The target is a lipocalin-like domain-containing protein from Prevotellaceae.

Target sequence: MLMLLWCIVSLNSVYAANEAHVGDRVAYSGTLTRVYMNGEKASGQAVKAFVTKTSEHTYTIELQEFKAGKMPGTIQVIAKDVSVSADGSFNMPSMQNIIMLKLFVLFKTKSSFNASLSGTITSDGRLTFTVTSVNAKYFGIPFKAIVTFKGHR

Starting binder sequence: MKKYTFEEMDEAIEEILEIIIYRALDVKENKEEKDKFLSKQVKKAKKFVKKKAKKKGYKSGKEISEKEFLQLLEEFLKKEGKKYGVEVELIDNQ

Backbone model:
């Protein structure tokens, strides 16, 4: 009886700590603590990010579409197969085409840019990351974007 | 329906490209670099649109519809956008 109860409690503790499964899309509610787009923009807006486990050590990290400053359009971040270390940290110096820019001014424009991605996913349900554009140009004009998300599940 | 002379198209191209290319991104910095690039793109667009309009039988002083003007500008923006990885589509409400 006591030995079986100990096994049940230990199994439940281990199972609860490792409930994330490949394909599960987990929402994090948070704010943008920095929005830079060719100049500092207002920050603090409430947004959601999403983390989907894609393998034992990789995750897709998404930031919902949001409006930077008064832009007539949106920025979105989709970073697929981010390598996450055992301590929950990740640091990708240049991922291809993870910043998506959409503008709607007489014409619909859609473009994507390479960016660095660094941050942490903690076991206690916190997510923090910064995305920084890398050599990005929109019609030949430098597009400098820095976006920081901080949130929890 | 609004119609454009070649002179009116040139003026509209300047404003439209300024809006699409860098006002939409709320760019406040590096005015000199932006003005240089914008000026280059505006010159290319004016030349392209005028050349295409003439091939369709329009002459200097003859008016072209807003829809046809924007379609010619769309052709330019799609061509130029490919160089920069930008997909372009005219917003068509009609």
């Amino acid at each position: 009886m006591l030995m079986l109860l100990w096994c049940i409690v230990s199994l439940n503790s281990v199972y609860a700590a490792n409930e994330a499964h490949v394909g599960d899309r987990v929402a994090y509610s948070g704010t943008l603590t920095r929005v830079y787009m060719n100049g500092e923009k207002a920050s603090g807006q409430a947004v959601k990010a999403f983390v989907t486990k894609t393998s034992e050590h990789t995750y897709t990290i998404e930031l919902q579409e949001f409006k930077a400053g008064k832009m007539p359009g949106t920025i979105q971040v989709i970073a697929k197969d981010v390598s996450v270390s055992a301590d929950g940290s990740f640091n990708m110096p240049s991922m291809q085409n993870i910043i998506m820019l959409k503008l709607f001014v007489l014409f619909k424009t859609k473009s994507s840019f390479n960016a660095s991605l660094s941050g942490t996913i903690t076991s206690d349900g916190r997510l923090t990351f910064t995305v920084t554009s890398v050599n990005a140009k929109y019609f030949g004009i430098p597009f400098k974007a820095i976006v920081t998300f901080k949130g929890h599940r | 329906m609004k119609k454009y002379t070649f002179e009116e198209m040139d003026e509209a191209i300047e404003e439209i490209l300024e809006i699409i290319i860098y006002r939409a991104l709320d760019v406040k910095e590096n005015k000199e670099e932006k003005d240089k690039f914008l000026s280059k793109q505006v010159k290319k667009a004016k030349k392209f649109v005028k050349k295409k309009a003439k091939k369709k039988g329009y002459k200097s002083g003859k008016e072209i519809s807003e829809k046809e003007f924007l379609q010619l500008l769309e052709e330019f923006l799609k061509k130029e956008g490919k160089k920069y990885g930008v997909e372009v589509e005219l917003i068509d409400n009609q």

Every structure and binding outcome here is a computational prediction, not a measurement.

## Step 1: Positions 22, 84 and 85

Binder Tyr22 rests against target Ile141, Tyr84 meets target Phe139 and Gly140, and Gly85 grazes target Lys110 and Ser111. Would Tyr22Val, Tyr84Leu and Gly85Thr together make a stronger or a weaker candidate?

Result: Much weaker, the prediction suggests. The variant cannot be placed reliably on the target. Losing two aromatic rings or a flexible glycine could be responsible.

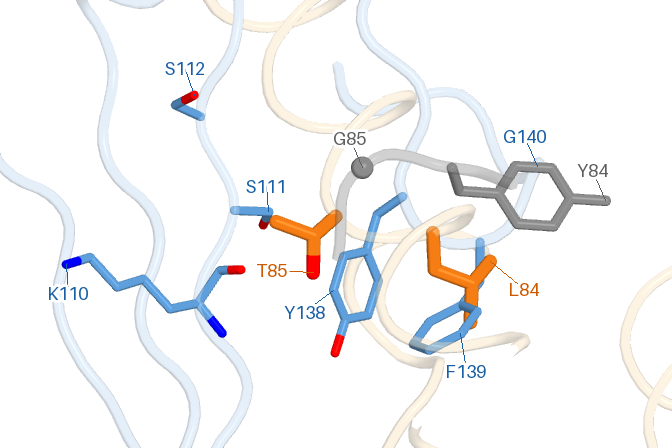
Tyr84Leu and Gly85Thr are overlaid on the earlier pose, with old side chains gray, new ones orange, and target residues, including Lys110, Ser111 and Phe139, blue. These views use one predicted model apiece and draw its polar contacts as dashes; the discussion ignores those that don't recur across predictions.

## Step 2: Position 77

Leu77, in the binder's third helix, touches target Phe107. Would Leu77Arg make a poorer binder?

Result: Yes, a poorer one is predicted. The binder shifts, and the arginine hydrogen-bonds to target Ser111 and meets Tyr138 and Phe139. A charge probably suits this aromatic patch less well than leucine does.

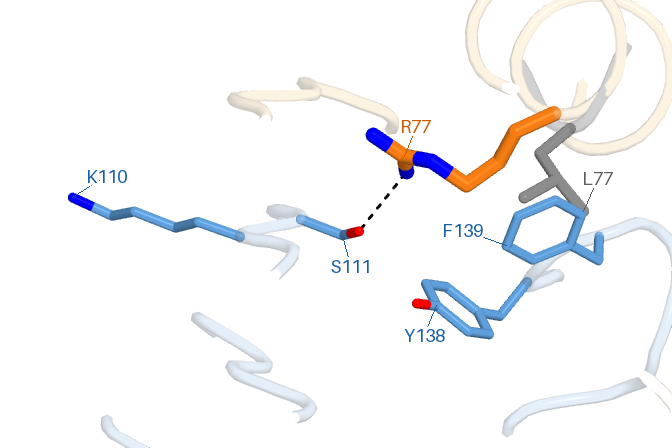
Leu77Arg is shown near target Ser111, Tyr138 and Phe139, with the old binder overlaid on the new pose.

## Step 3: Position 16

Ile16, in the binder's first helix, lies against target Leu106. Does Ile16Tyr reduce affinity?

Result: No, predicted affinity stays about the same. Tyrosine keeps the contact, suggesting room for a ring but no reward for one. The substitution is not kept.

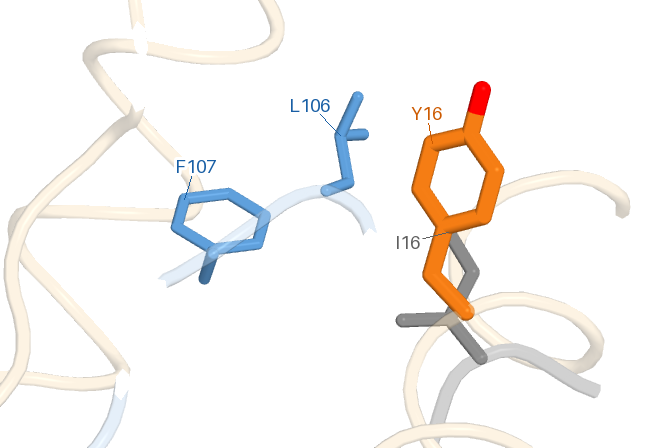
Ile16Tyr is shown beside target Leu106 and Phe107.

## Step 4: Position 26

Binder loop residue Asp26 holds target Lys41 through a salt bridge and a backbone hydrogen bond. Does Asp26Asn bring stronger binding?

Result: No, modelled binding roughly matches the working design, which stays unchanged. The neutral asparagine only brushes target Asn38 and Lys41, so the lost bonds seem to contribute little at this stage.

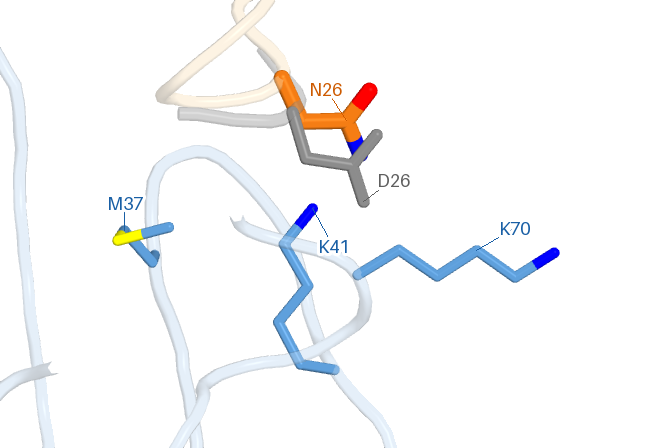
Asp26Asn is shown with target Met37, Lys41 and Lys70.

## Step 5: Position 87

Glu87, in the binder's strand, pairs backbone to backbone with target Lys110. How would Glu87Lys change engagement?

Result: It weakens predicted engagement. The backbone bond survives, so the likely cost is a positive charge placed beside the target's lysine.

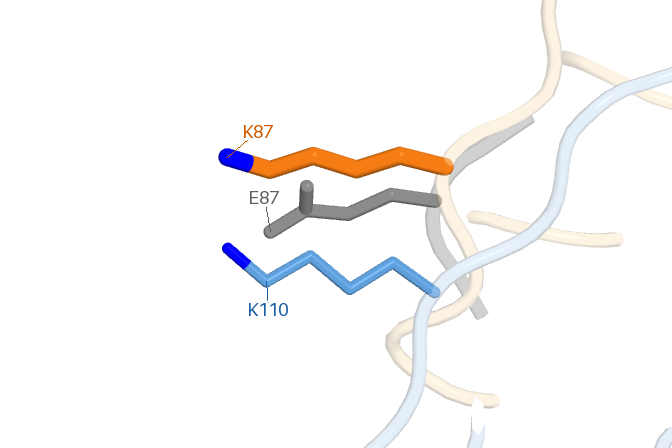
Glu87Lys is shown beside target Lys110.

## Step 6: Position 74

Glu74, in the binder's third helix, leans on target Phe107. If only improvements are worth keeping, does Glu74Ile qualify?

Result: It doesn't; expected binding goes down. No dependable binding position emerges, so contacts cannot explain the loss.

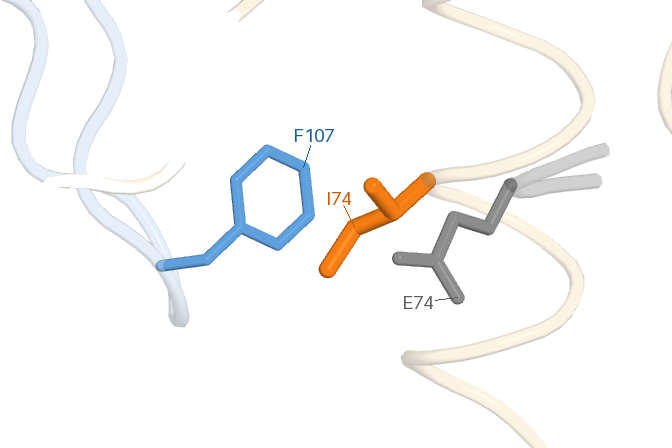
Glu74Ile is shown with target Phe107.

## Step 7: Position 28

Binder loop residue Lys28 has no lasting contact with the target. Would Lys28Glu be a stronger or a weaker candidate?

Result: Stronger, by prediction, and it becomes the working design. Glu28 forms a salt bridge with target Lys41, and both it and binder Glu29 pair their backbones with target Asn38. Reversing the charge plausibly turns repulsion into attraction and settles the loop against the target.

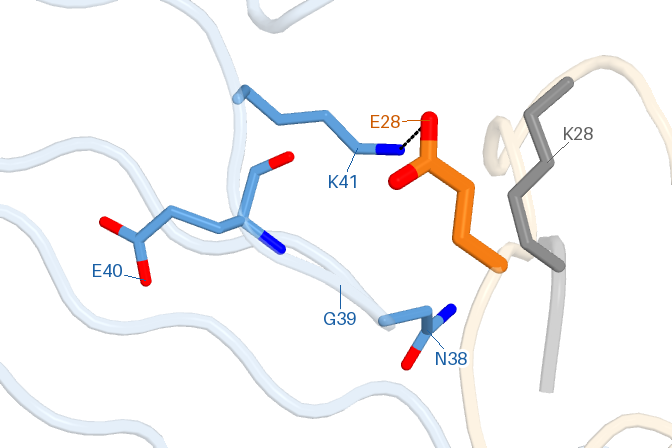
Lys28Glu is shown with target Asn38, Gly39, Glu40 and Lys41.

## Step 8: Position 80

Glu80, in the binder's third helix, contacts target Phe139. Suppose Glu80Pro were present: would binding be poorer?

Result: Yes, computed binding is poorer. Proline still meets Phe139, but the binder's second helix loses its contacts with target Pro142 and a hydrogen bond to Phe139. Proline lacks a backbone NH and may distort the third helix, disturbing its neighbour.

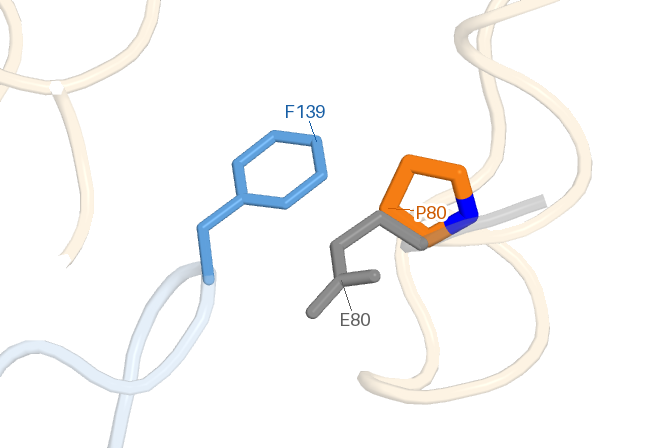
Glu80Pro is shown beside target Phe139.

## Step 9: Position 21

Ile21, in the binder's first helix, sits against target Tyr138, Phe139 and Ile141. Does Ile21Leu reduce affinity?

Result: No, it raises predicted affinity and is carried forward. Leucine keeps both aromatic contacts but leaves Ile141, while the backbone of binder Leu25 gains a hydrogen bond to target Asn38. Leucine's shape and greater preference for helices may seat this segment better.

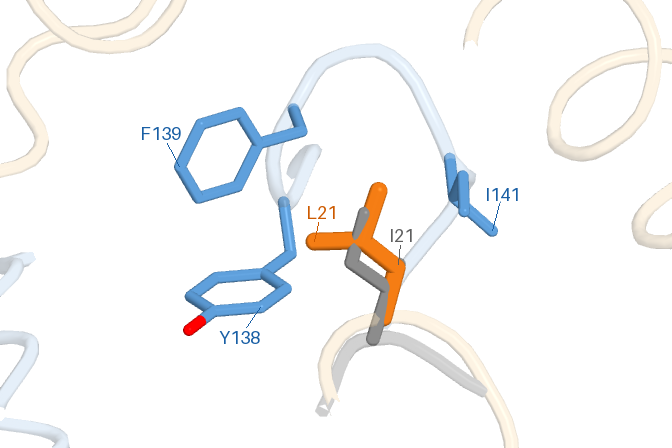
Ile21Leu is shown with target Tyr138, Phe139 and Ile141.

## Step 10: Positions 84, 89 and 90

Binder Tyr84 touches target Phe139 and Gly140. In the binder's strand, Glu89 pairs with the backbone of target Lys108, and Leu90 meets target Phe107. Do Tyr84Phe, Glu89His and Leu90Lys bring stronger binding?

Result: No, predicted binding is about level, and none is kept. Phe84 and His89 preserve their contacts, whereas Lys90 only skims target Lys108 and binder Ile91 loses its backbone bond to target Leu106. This end of the strand may be forgiving, or the effects may cancel.

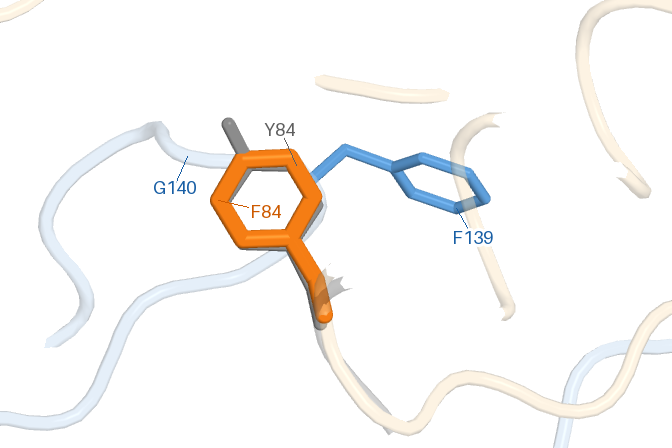
Tyr84Phe is shown beside target Phe139 and Gly140.

## Step 11: Position 41

Gln41, in the binder's second helix, hydrogen-bonds to the backbone of target Phe139. How would Gln41Phe change engagement?

Result: Modelled engagement weakens. The new ring lies against Phe139 but cannot supply that hydrogen bond, and the packing apparently fails to compensate.

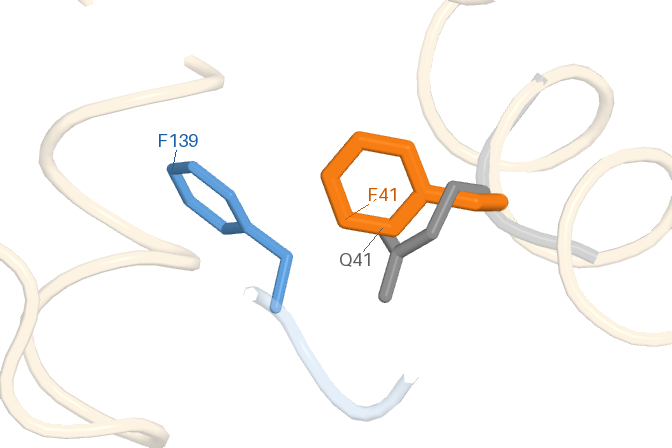
Gln41Phe is shown with target Phe139.

## Step 12: Positions 20, 34 and 37

Binder Ile20 contacts target Val105 and Phe107. In the binder's second helix, Lys34 touches target Asn38 and Ile141, and Phe37 covers target Gly140, Ile141 and Pro142. Do Ile20Val, Lys34Arg and Phe37Ile qualify as an improvement?

Result: They do; predicted binding goes up, and all three join the working design. Val20 and Ile37 keep the same partners with smaller side chains. Arg34 adds hydrogen bonds to target Asn38 and the backbone of Pro142. Arginine's several donors may explain the gain, but no substitution is tested alone.

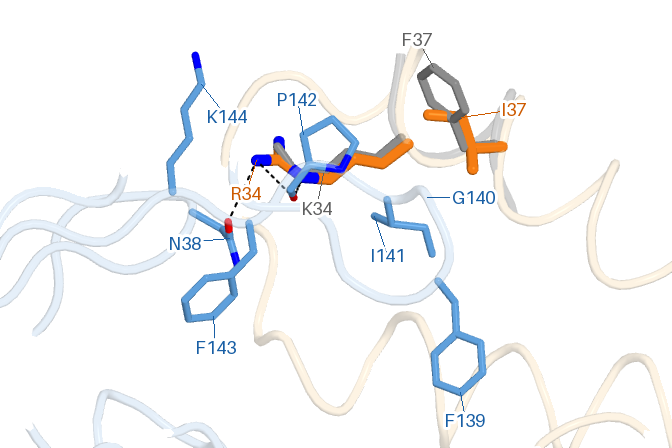
Lys34Arg and Phe37Ile are shown with target Asn38, Gly140, Ile141 and Pro142.

## Step 13: Positions 19, 28 and 77

Binder Ile19 touches target Val105, Glu28 bonds to target Asn38 and Lys41, and Leu77 now contacts target Phe107 and Phe139. Would Ile19Glu, Glu28Asp and Leu77Phe make a stronger or a weaker candidate?

Result: Weaker, according to the prediction. Asp28 and Phe77 retain their partners, but Glu19 hardly reaches Val105, and binder Leu73 leaves target Phe107. Charge at a nonpolar contact or crowding by the new ring could be responsible.

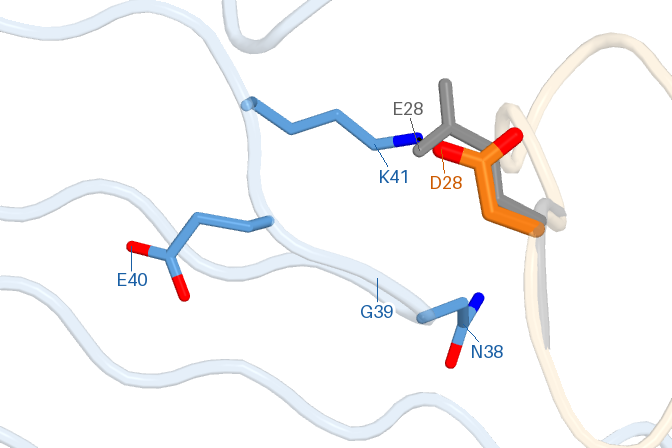
Glu28Asp is shown near target Asn38 and Lys41.

## Step 14: Positions 21, 37 and 84

Binder Leu21 meets target Phe139, Ile37 spans target Gly140 to Pro142, and Tyr84 touches target Phe139 and Gly140. Would Leu21Phe, Ile37Ala and Tyr84Phe make a poorer binder?

Result: Yes, a poorer one is expected. Phe21 adds target Tyr138 and Ile141, and Phe84 keeps its contacts, but Ala37 reaches only Ile141. Binder Ile19 and Val20 also lose target Val105. Alanine may be too small, or Phe21 may displace the first helix.

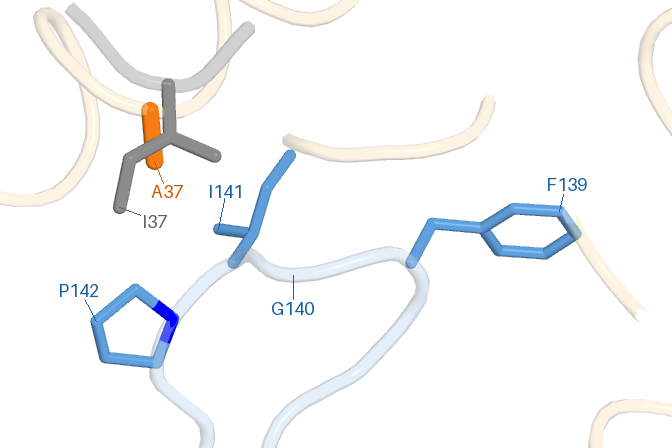
Ile37Ala is shown with target Gly140, Ile141 and Pro142.

## Step 15: Position 77

Binder Leu77 rests against target Phe107 and Phe139. Does Leu77Lys reduce affinity?

Result: Yes, predicted affinity falls sharply. Lysine reaches both rings, but binder Gln41 loses its hydrogen bond to target Phe139. As with arginine, the likely problem is a charge in hydrophobic surroundings.

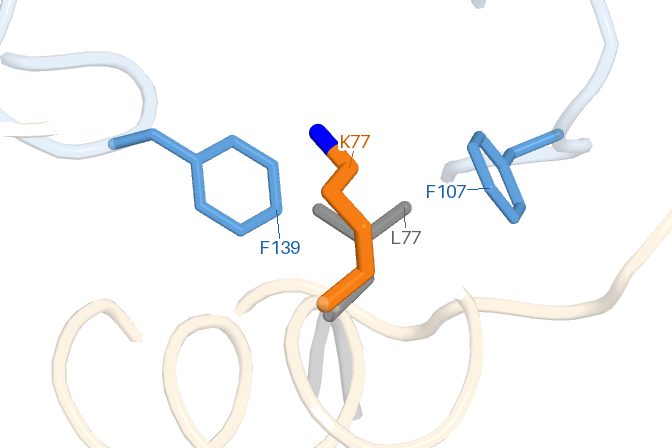
Leu77Lys is shown with target Phe107 and Phe139.

## Step 16: Positions 16, 25 and 91

Binder Ile16 touches target Leu106, and Leu25 contacts target Asn38, Tyr138, Ile141 and Phe143. Binder Ile91 lies against target Phe104 and Leu106 to Lys108. Do Ile16Phe, Leu25Ile and Ile91Trp bring stronger binding?

Result: No, computed binding is much the same, so the working design stands. Phe16 keeps its contact, while Ile25 loses target Ile141. Trp91 meets target Phe104, Val105 and Lys108 but gives up a backbone bond to Leu106. These sites may accept varied hydrophobic shapes, though gains could be masking losses.

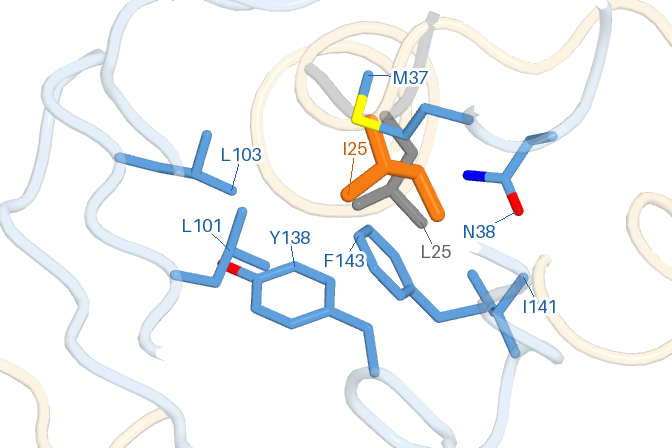
Leu25Ile is shown near target Asn38, Tyr138, Ile141 and Phe143.

## Step 17: Position 26

Binder Asp26 now bonds to both target Lys41 and the backbone of target Lys70. How would Asp26Pro change engagement?

Result: It greatly weakens predicted engagement. Proline trades both lysines for a backbone bond to target Asn38, while binder Val27 loses Asn38 and binder Glu29 stops packing against target Tyr36. Since asparagine is tolerated in the starting design, proline's rigidity may matter more than the missing charge.

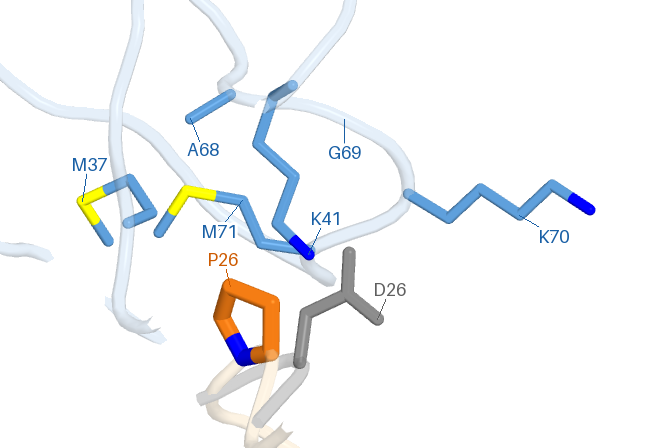
Asp26Pro is shown with target Met37, Lys41 and Lys70.

## Step 18: Position 20

Val20, in the binder's first helix, sits against target Val105 and Phe107. Does Val20Arg earn a place by improving binding?

Result: It doesn't; predicted binding drops steeply. Arginine touches both residues and hydrogen-bonds to their backbones, but binder Leu25 and Arg34 lose their bonds to target Asn38. Fitting a long, charged side chain here probably disturbs the wider interface.

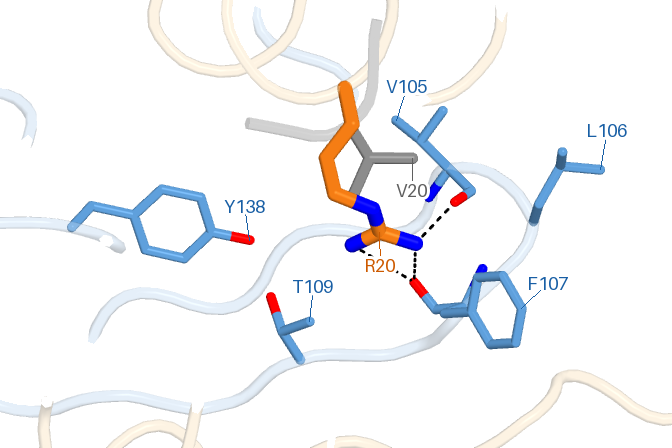
Val20Arg is shown near target Val105, Leu106 and Phe107.

## Which design comes out best?

The design from step 12 is predicted to bind far better than the start. It carries Ile20Val, Ile21Leu, Lys28Glu, Lys34Arg and Phe37Ile.

Final binder sequence: MKKYTFEEMDEAIEEILEIVLYRALDVEENKEERDKILSKQVKKAKKFVKKKAKKKGYKSGKEISEKEFLQLLEEFLKKEGKKYGVEVELIDNQ

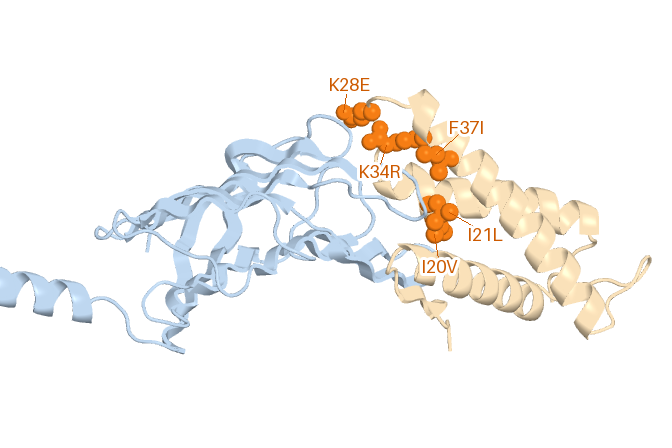
The final complex shows the target in pale blue and the binder in pale orange, with side chains that differ from the start as orange spheres.

## What does this target want from a binder?

The predictions favor nonpolar side chains against two target patches, Val105 to Phe107 and Tyr138 to Phe143. Binder positions 19, 20, 21, 25, 37 and 77 cover them with valine, leucine or isoleucine, and leucine is preferred to isoleucine at 21. An aromatic ring at binder position 84 also meets the second patch.

Around these patches, the favored design uses polar contacts. Binder Glu28 pairs with target Lys41, binder Gln41 bonds to the backbone of target Phe139, and binder Arg34, tested only in combination, links target Asn38 and Pro142. Backbone bonds join binder positions 28 and 29 to target Asn38, and positions 87, 89 and 91 to target Lys110, Lys108 and Leu106.

In the binder, the predictions disfavor positive charge at 20, 77 and 87, proline at 26 and 80, phenylalanine at 41 and isoleucine at 74. They favor new contacts that suit the local chemistry and leave the rest of the interface largely in place.